The target is an acylphosphatase from Ruminococcus.

Target sequence: MLTKRKKVRKYIRFYGQVQAVGFRWRTMQAAQLYGATGWVRNEYDDSVSMEIQGTERQIDDVIAALDRGSYIVIERMEVKQLEPVEDENGFRVKYH

Starting nanobody, numbered sequentially rather than by an antibody scheme: DVQLVESGGGSVQAGGSLRLSCAASGRLDDSYNLAWFRQAPGKEREFVVAIVRKIGAKSYADSVKGRFTISVDNAKDTVYLQMNSLKPEDTAVYYCAAGRSVSFEPESFDYWGLGTQVTVSS

Here is the predicted structure of the unmutated complex.
């Protein structure tokens, strides 16, 4: 109860060496570990997009955990705030 | 406490370049993201660029993509902003900021510098 505050939702787009290097699976593992919900998806421009919901700390912990892969290189990210959604469970990899 | 000191501001003609520096006190651990904001006269302070230090990822406002580059010298706790192809619309006071969130809104940053003026004439 001490750490649960307002949940926020963010759209984040990652650019760099982020496709075909295990990035989406790494992101899903981190989100599940820290209790964030949402989804992650490859985009046609070789970027990876994500919507992630949780407390600010949960989201920050997920982002900090992404610096773990030998072949993952996150060069750039874009972040937008979104409205939270109700009753979202889990974090999944999405496909087009 | 953390102190941020900007330098490198000045006047330049459109198309020119400037390099800003922001020296932080040596007590910023890498959980602090570093960012540049700017404020033109009569306008709200707006996000320019940030680096998420834990992962090295950089975020640029659309208005500066391809023209501005952020870099960090972790040994000196200094962040740099290379500004190329400057336009009159880039005229503003530029502020260095530090905060832990990836919400790149001004209220998400804990520490602010006093700013350095950049003036771009046409």
């Amino acid at each position: 109860m001490l750490t649960k505050r307002k949940k926020v939702r963010k759209y984040i787009r990652f650019y760099g060496q982020v496709q075909a290097v295990g990035f989406r699976w790494r992101t899903m593992q981190a989100a599940q570990l820290y209790g964030a919900t949402g989804w992650v998806r490859n985009e046609y421009d070789d970027s990876v997009s994500m919507e992630i919901q949780g407390t600010e700390r949960q989201i920050d912990d997920v982002i900090a955990a992404l610096d773990r892969g030998s072949y993952i290189v996150i060069e750039r990210m874009e972040v937008k705030q979104l409205e939270p959604v109700e009753d979202e469970n889990g974090f999944r990899v999405k496909y087009h | 406490d953390v102190q941020l000191v900007e330098s490198g501001g000045g006047s330049v003609q459109a198309g020119g370049s400037l390099r800003l520096s922001c020296a932080a006190s040596g007590r910023l651990d890498d959980s602090y993201n570093l960012a540049w904001f700017r404020q033109a006269p009569g306008k709200e302070r707006e996000f320019v660029v940030a680096i998420v230090r834990k992962i090295g990822a950089k975020s640029y406002a659309d208005s500066v993509k391809g023209r501005f580059t952020i870099s960090v010298d972790n040994a000196k706790d200094t962040v740099y902003l290379q500004m190329n192809s400057l336009k009159p619309e880039d005229t503003a006071v530029y502020y260095c900021a530090a905060g832990r969130s990836v919400s790149f809104e001004p209220e998400s940053f804990d520490y602010w510098g006093l700013g350095t003026q950049v003036t771009v004439s046409s």

Nothing here has been tested at the bench; the structures and all changes in binding are computed predictions.

The first step is R100Y, in the nanobody's CDR3, where Arg100 only grazes the target's Asp60. The replacement is predicted to diminish binding sharply, and the complex can no longer be modelled with confidence. So slight a contact does not explain the loss, though a rigid aromatic ring may disturb the loop's shape. The starting design remains the reference, the best so far, on which each step builds.

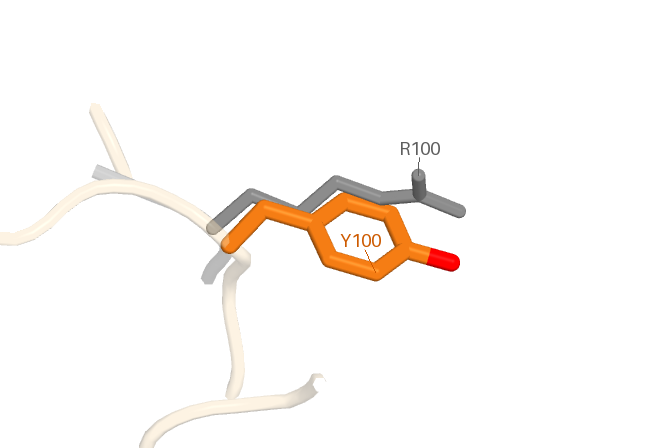
R100Y, with no target residue near enough to draw; close-ups show the old side chain in gray, the new in orange and target residues in blue. These views use one predicted model apiece and draw its polar contacts as dashes; the text goes by what most predictions agree on, which may be fewer bonds.

F104W enlarges a CDR3 ring that rests against Val79, on a strand of the target. This is expected to help, and it becomes the reference. Trp104 itself makes only light contact with Val79, but the binder's Val102 now leans on that residue, giving up a backbone hydrogen bond to the target's Asp60. The benefit may come from how the loop settles around the larger ring.

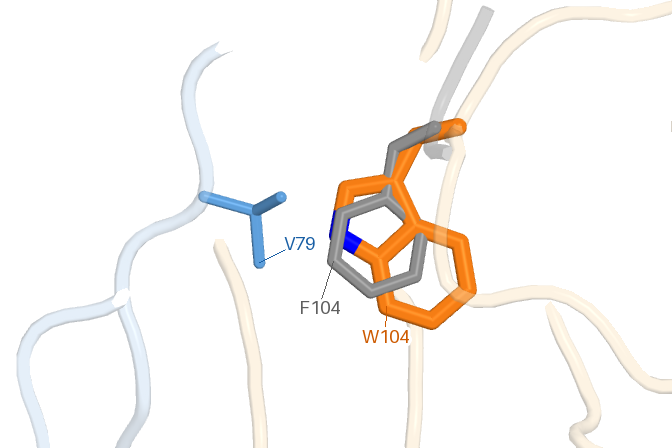
F104W beside the target's Val79.

Next comes K58D/R100G. Lys58, in CDR2, pairs its backbone with the target's Glu75 and Met77, while Arg100 just reaches Asp60. The variant is predicted to bind far more weakly. The backbone pairing survives and the binder's Val102 gains backbone bonds to the target's Lys10 and Asp60, but Val52 and Val102 both leave Met77, and Ser101 loses its bond to the target's Glu56. An acid near Glu75 could be unfavorable, and glycine could slacken CDR3; the two effects cannot be separated.

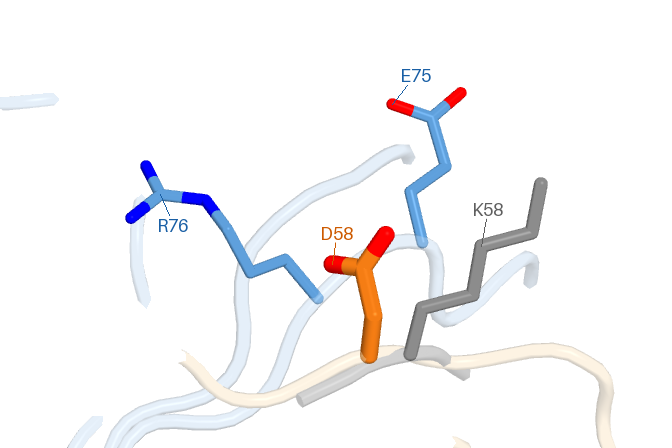
K58D with the target's Glu75 and Arg76.

S59T adds a methyl group to a CDR2 serine that hydrogen-bonds to the backbone of the target's Met77. It is expected to hurt. Threonine makes the same bond, so the contacts offer no explanation, although a branched side chain may sit less easily so close to the target's strand.

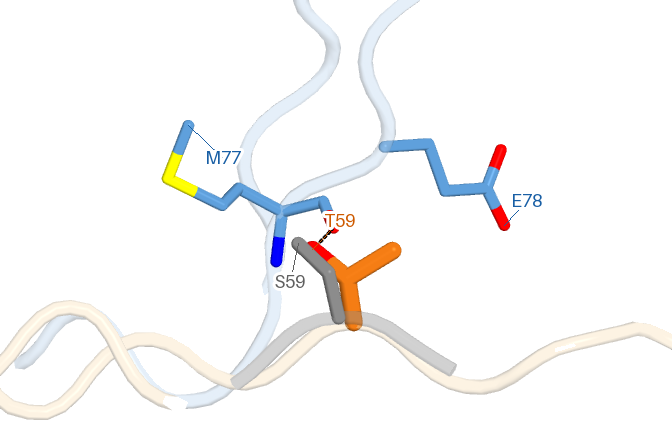
S59T next to the target's Met77 and Glu78.

In CDR2, Val52 lies against the target's Met77, and V52S makes it smaller and polar. The model predicts much weaker binding and finds no convincing placement for the nanobody. Valine probably supplies a nonpolar surface for the methionine that a hydroxyl cannot replace.

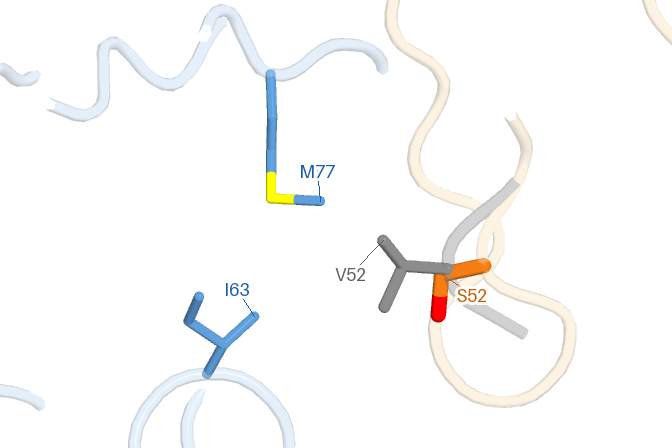
V52S with the target's Ile63 and Met77.

I55R/R100S alters both loops. In the reference, Ile55 of CDR2 touches the target's Ile74, and Arg100 brushes Asp60. Together the replacements are predicted to diminish binding severely, leaving no reliable model of the complex. A charged group may be poorly suited to the nonpolar surroundings of Ile55, but shortening residue 100 could contribute as well.

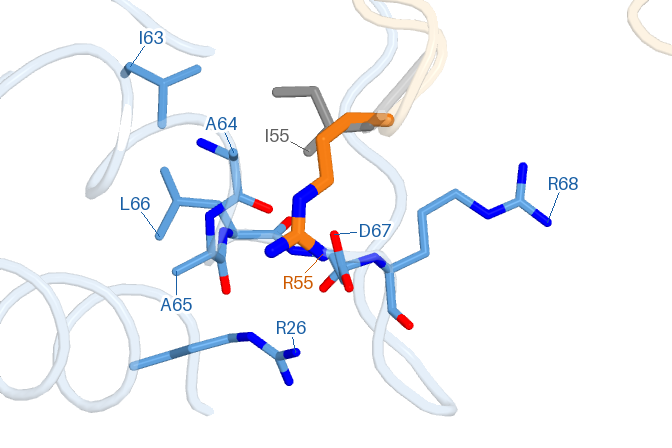
I55R laid onto the earlier design's pose, among target residues including Ile63, Ala64, Asp67 and Arg68.

K58T returns to the CDR2 lysine whose main chain bonds to the target's Glu75 and Met77. Weaker binding is predicted. Thr58 keeps both bonds and even adds one from its side chain to the Glu75 backbone, so lost hydrogen bonds are not the cause. Like aspartate earlier, threonine removes a positive charge near an acidic part of the target, which may matter more than the extra bond.

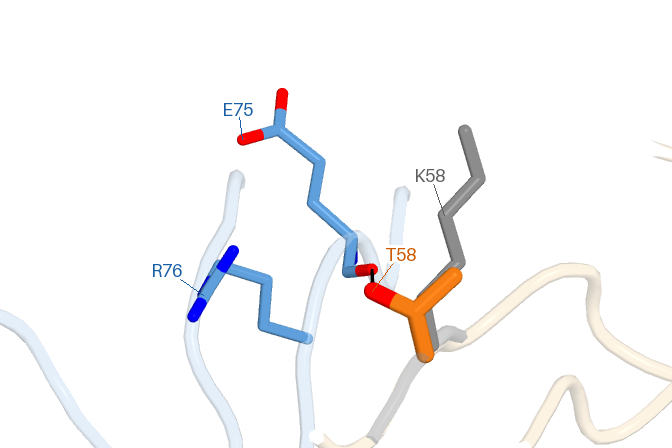
K58T alongside the target's Glu75 and Arg76.

With K54N, the change falls on a CDR2 lysine that lies across Ala64, on a helix of the target. This is expected to hurt binding. Asn54 only skims Ala64 and Asp67. The likely loss is the lysine's long aliphatic stem, and perhaps its charge near an acidic helix face.

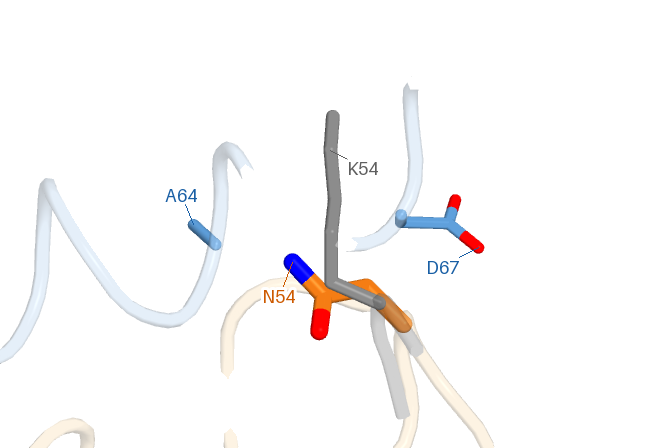
K54N near the target's Ala64 and Asp67.

I55W puts the largest side chain in place of the isoleucine that contacts the target's Ile74. The variant is predicted to bind much more weakly, and its position on the target becomes uncertain. Tryptophan is hydrophobic too, so the trouble is probably shape: a broad, rigid ring may not fit against the target's helix.

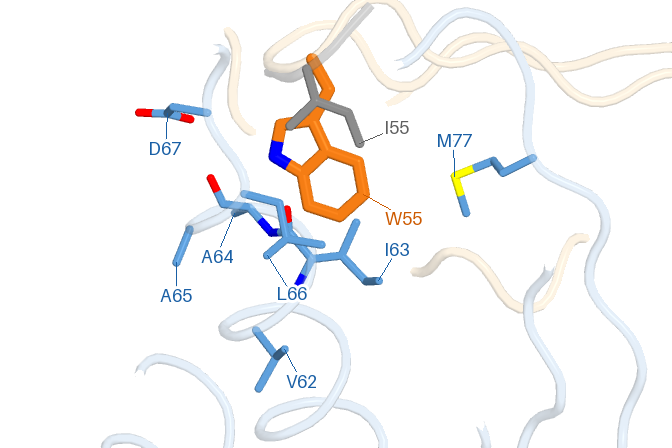
I55W laid onto the earlier design's pose, with target residues including Ile63, Ala64, Leu66, Asp67 and Met77.

K54Y/G56L adds bulk at two CDR2 positions. Lys54 covers the target's Ala64, and the binder's Gly56 makes glancing contact with Ile74 and Glu75. The pair is expected to hurt badly, and no trustworthy complex emerges. Tyrosine might crowd the helix, or the turn might need glycine's backbone freedom; neither replacement can be singled out.

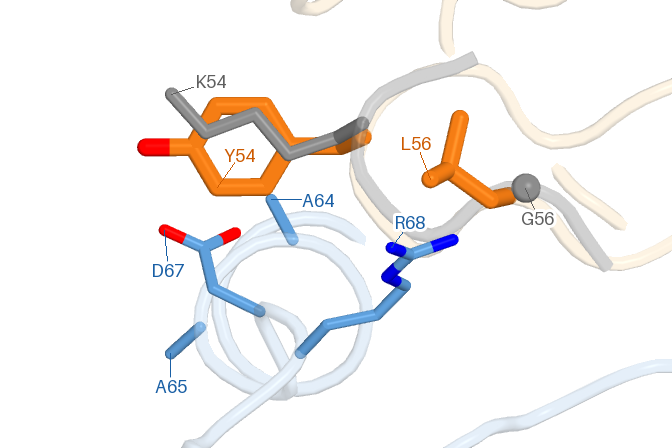
K54Y/G56L laid onto the earlier design's pose, near the target's Ala64, Ala65, Asp67 and Arg68.

V52P revisits the binder valine that rests on the target's Met77. A large drop in binding is predicted, with no dependable docking arrangement. Proline is nonpolar and close to valine in size, but it restricts the backbone and removes an amide hydrogen. Taken with serine, it suggests that this position needs both a nonpolar side chain and an undisturbed main chain.

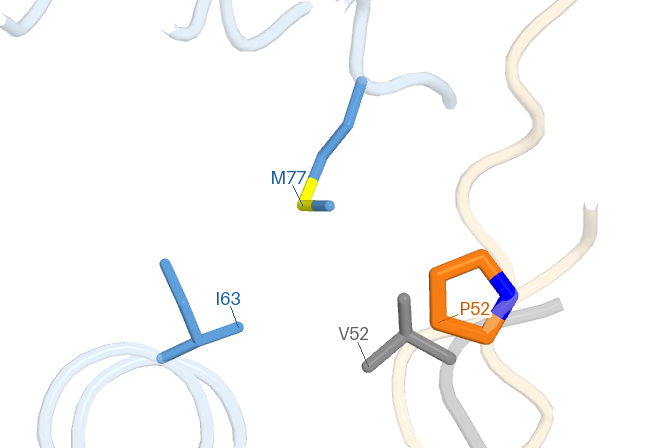
V52P with the target's Ile63 and Met77.

W104R exchanges the CDR3 tryptophan, in light contact with the target's Val79, for a flexible cation. The replacement is predicted to diminish binding greatly, and the model cannot place the nanobody with any assurance. Since both phenylalanine and tryptophan support a modelled complex, an aromatic ring seems important here, whether to cover Val79 or to brace the loop.

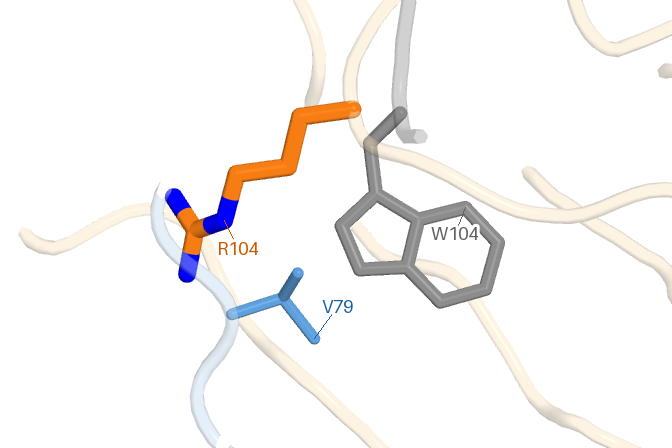
W104R laid onto the earlier design's pose, beside the target's Val79.

In K54Y/S103T, the residues replaced are Lys54, over the target's Ala64, and Ser103 of CDR3, which hydrogen-bonds to the target's Lys10 and Glu56. This combination is predicted to bind far more weakly and yields no credible complex. Tyr54 has now appeared in two such variants, which makes it suspect, but each time it has had a partner that could be responsible.

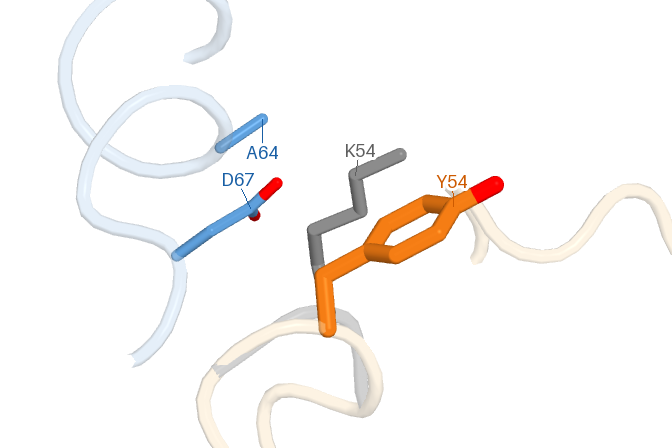
K54Y laid onto the earlier design's pose, with the target's Ala64 and Asp67.

S103A strips the hydroxyl from that same serine, the group bonding to the target's Lys10 and Glu56. The change is expected to hurt. Ala103 stays only loosely in touch with both residues, while the binder's Val102 regains its backbone bond to Asp60 and slips off Val79. The missing hydrogen bonds are a plausible cost, suggesting that a small polar group suits this charged spot.

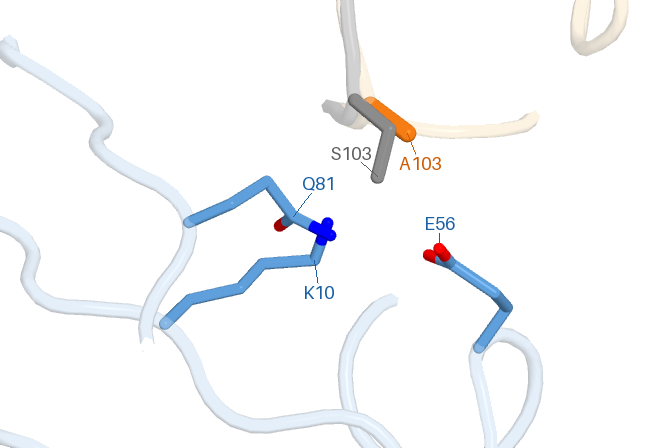
S103A with the target's Lys10, Glu56 and Gln81.

K58T/S103T places threonine both at Lys58, backbone-paired with the target's Glu75 and Met77, and at Ser103, bonded to Lys10 and Glu56. Binding is predicted to diminish steeply. All those bonds persist, and Thr58 again adds one to the Glu75 backbone, but the binder's Val102 loses Val79. The loss is greater than with K58T alone, so Thr103 appears to add a penalty, at least in this pairing. Position 103 may need serine's small size as well as its hydroxyl.

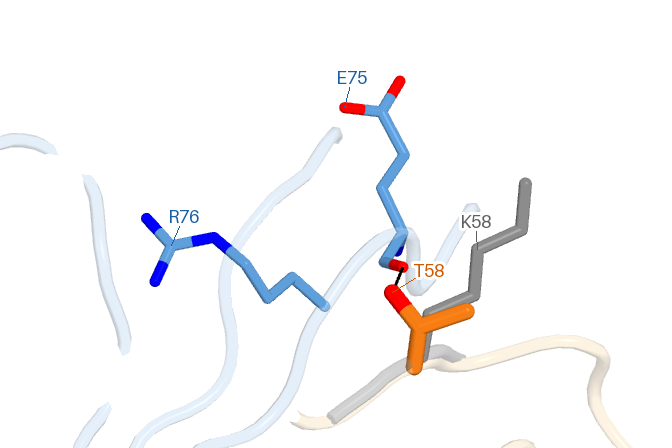
K58T beside the target's Glu75 and Arg76.

S101H replaces a CDR3 serine that hydrogen-bonds to Glu56, on the target's helix. It is predicted to boost binding, and the reference now carries it along with F104W. His101 lies against Glu56 and Asp60 and hydrogen-bonds to the latter. The rest of the loop adjusts: Val102 forms backbone bonds to the target's Lys10 and Asp60 while leaving Met77 and Val79, Glu105 meets the target's Gln81, and Ser103 lets go of Lys10. Histidine probably suits this spot because its ring offers both a contact surface and a donor to an acidic patch.

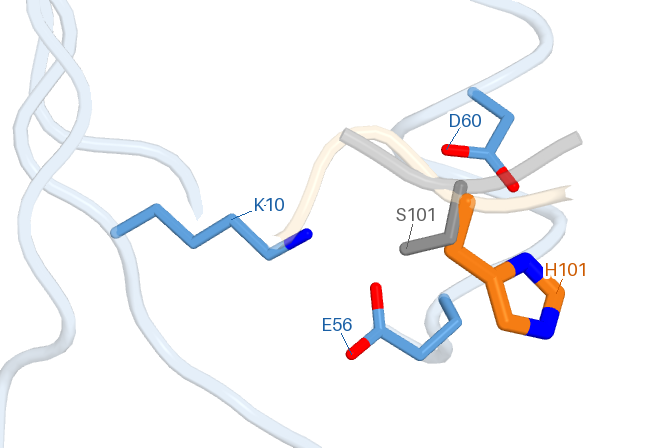
S101H with the target's Lys10, Glu56 and Asp60.

I55M/A57V changes two nonpolar CDR2 residues. In the current reference, Ile55 contacts the target's Asp67, and Ala57 sits against Ile74 and Met77. The variant is predicted to bind more tightly, and both replacements join the reference. Met55 reaches Ile63 as well as Asp67, Val57 adds Arg76 to the alanine's contacts, and Val102 returns to Met77. Against that, Lys58 loses its backbone bond to Glu75, and the binder's Asp62 comes near the like-charged Glu78 of the target. Fuller packing between the target's helix and strand probably outweighs these costs, though neither replacement can claim the gain alone.

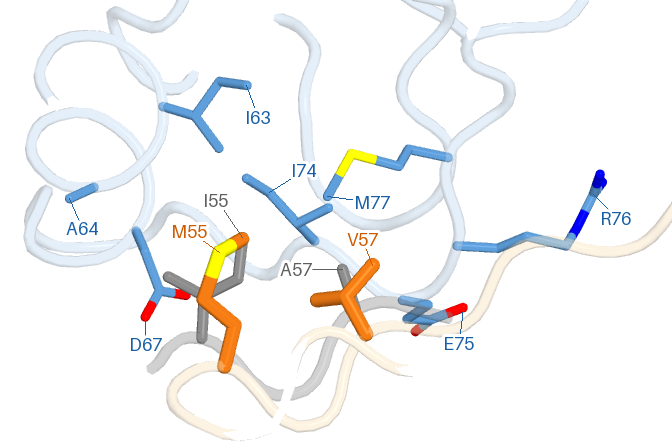
I55M/A57V among the target's Ile63, Ala64, Asp67, Ile74, Glu75, Arg76 and Met77.

V57M lengthens the new valine, which touches the target's Ile74, Arg76 and Met77. This is expected to hurt considerably. The binder's Met57 keeps Ile74 and Met77 but loses Arg76, and Val102 again parts from the target's Met77. With alanine and valine both accommodated, the site appears to prefer a compact side chain, and a longer one may disturb the packing around it.

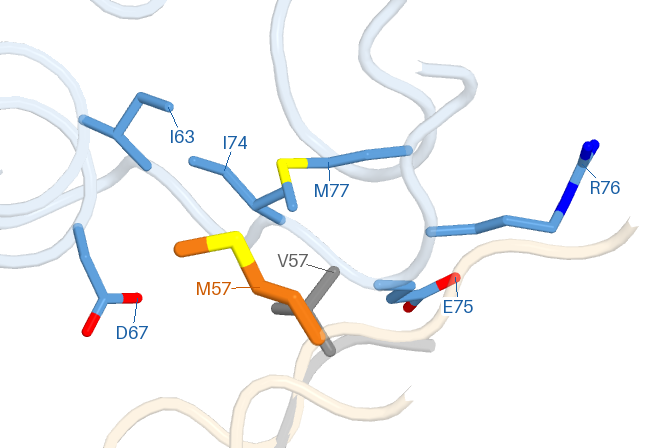
V57M with the target's Ile63, Asp67, Ile74, Glu75, Arg76 and Met77.

R100M removes the charge from the CDR3 arginine that grazes the target's Asp60. Predicted binding is essentially unchanged, and the reference keeps arginine. Met100 makes the same marginal contact, so the charge seems dispensable in this background. What methionine shares with arginine, and tyrosine, glycine and serine lack, is a long flexible chain that may support the loop. That reading is tentative, since those three were tried in earlier backgrounds, two of them with another replacement.

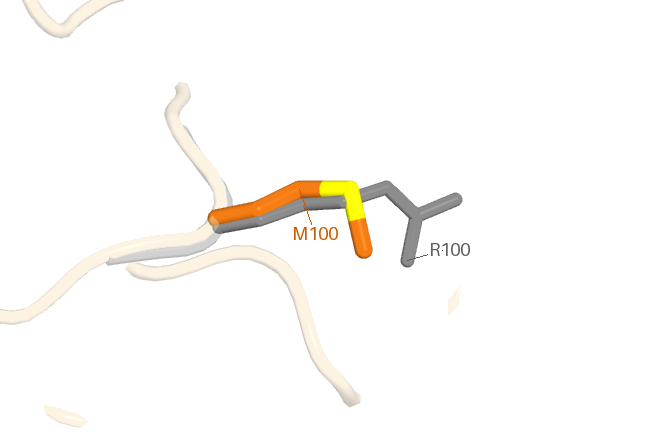
R100M, with no target residue close enough to be drawn.

The best design overall carries I55M/A57V/S101H/F104W. It is predicted to bind far more tightly than the starting nanobody, and its interface is modelled with confidence.

Final sequence: DVQLVESGGGSVQAGGSLRLSCAASGRLDDSYNLAWFRQAPGKEREFVVAIVRKMGVKSYADSVKGRFTISVDNAKDTVYLQMNSLKPEDTAVYYCAAGRHVSWEPESFDYWGLGTQVTVSS

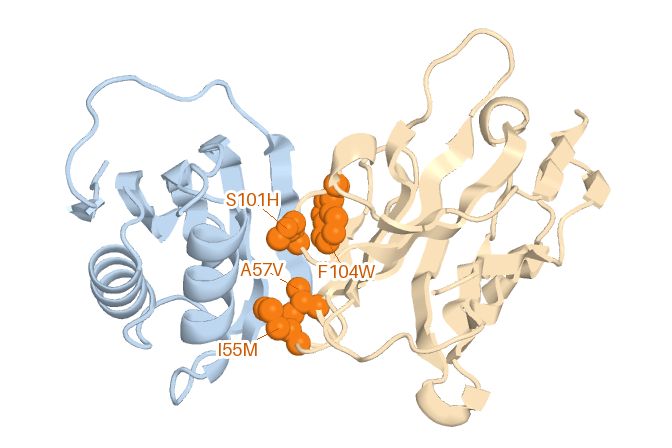
The whole final complex, with the target in pale blue, the binder in pale orange and the side chains that differ from the start as orange spheres.

The predictions favor a binder that covers the nonpolar surface formed by the target's Ile63, Ile74 and Met77 with well-fitted aliphatic side chains. Here those are Val52, a flexible Met55, a compact Val57 and, from CDR3, Val102. Beside them, the Lys58 backbone and the Ser59 hydroxyl hydrogen-bond to the target's Met77 main chain. Lysine is preferred at binder positions 54 and 58, and the framework's Lys65 forms a salt bridge with the target's Glu78, although it also lies near the like-charged Arg76.

At the charged patch made by the target's Lys10, Glu56 and Asp60, the predictions favor hydrogen-bonding partners: histidine at binder position 101, the backbone of Val102 and, as tested before His101 arrived, serine at 103. An aromatic ring, with tryptophan ahead of phenylalanine, suits position 104 over the target's Val79. Position 100 accepts either arginine or methionine.

The modelled results argue against serine or proline at binder position 52, a bulky ring at 55 or 100, a long chain at 57, arginine at 104, and threonine at 58, 59 and probably 103. Arg55, Tyr54, Leu56 and Asp58 are doubtful too, but were seen only alongside other replacements. Several variants keep or add hydrogen bonds and are still predicted to bind more weakly, so side-chain size and fit deserve as much attention as polar contacts.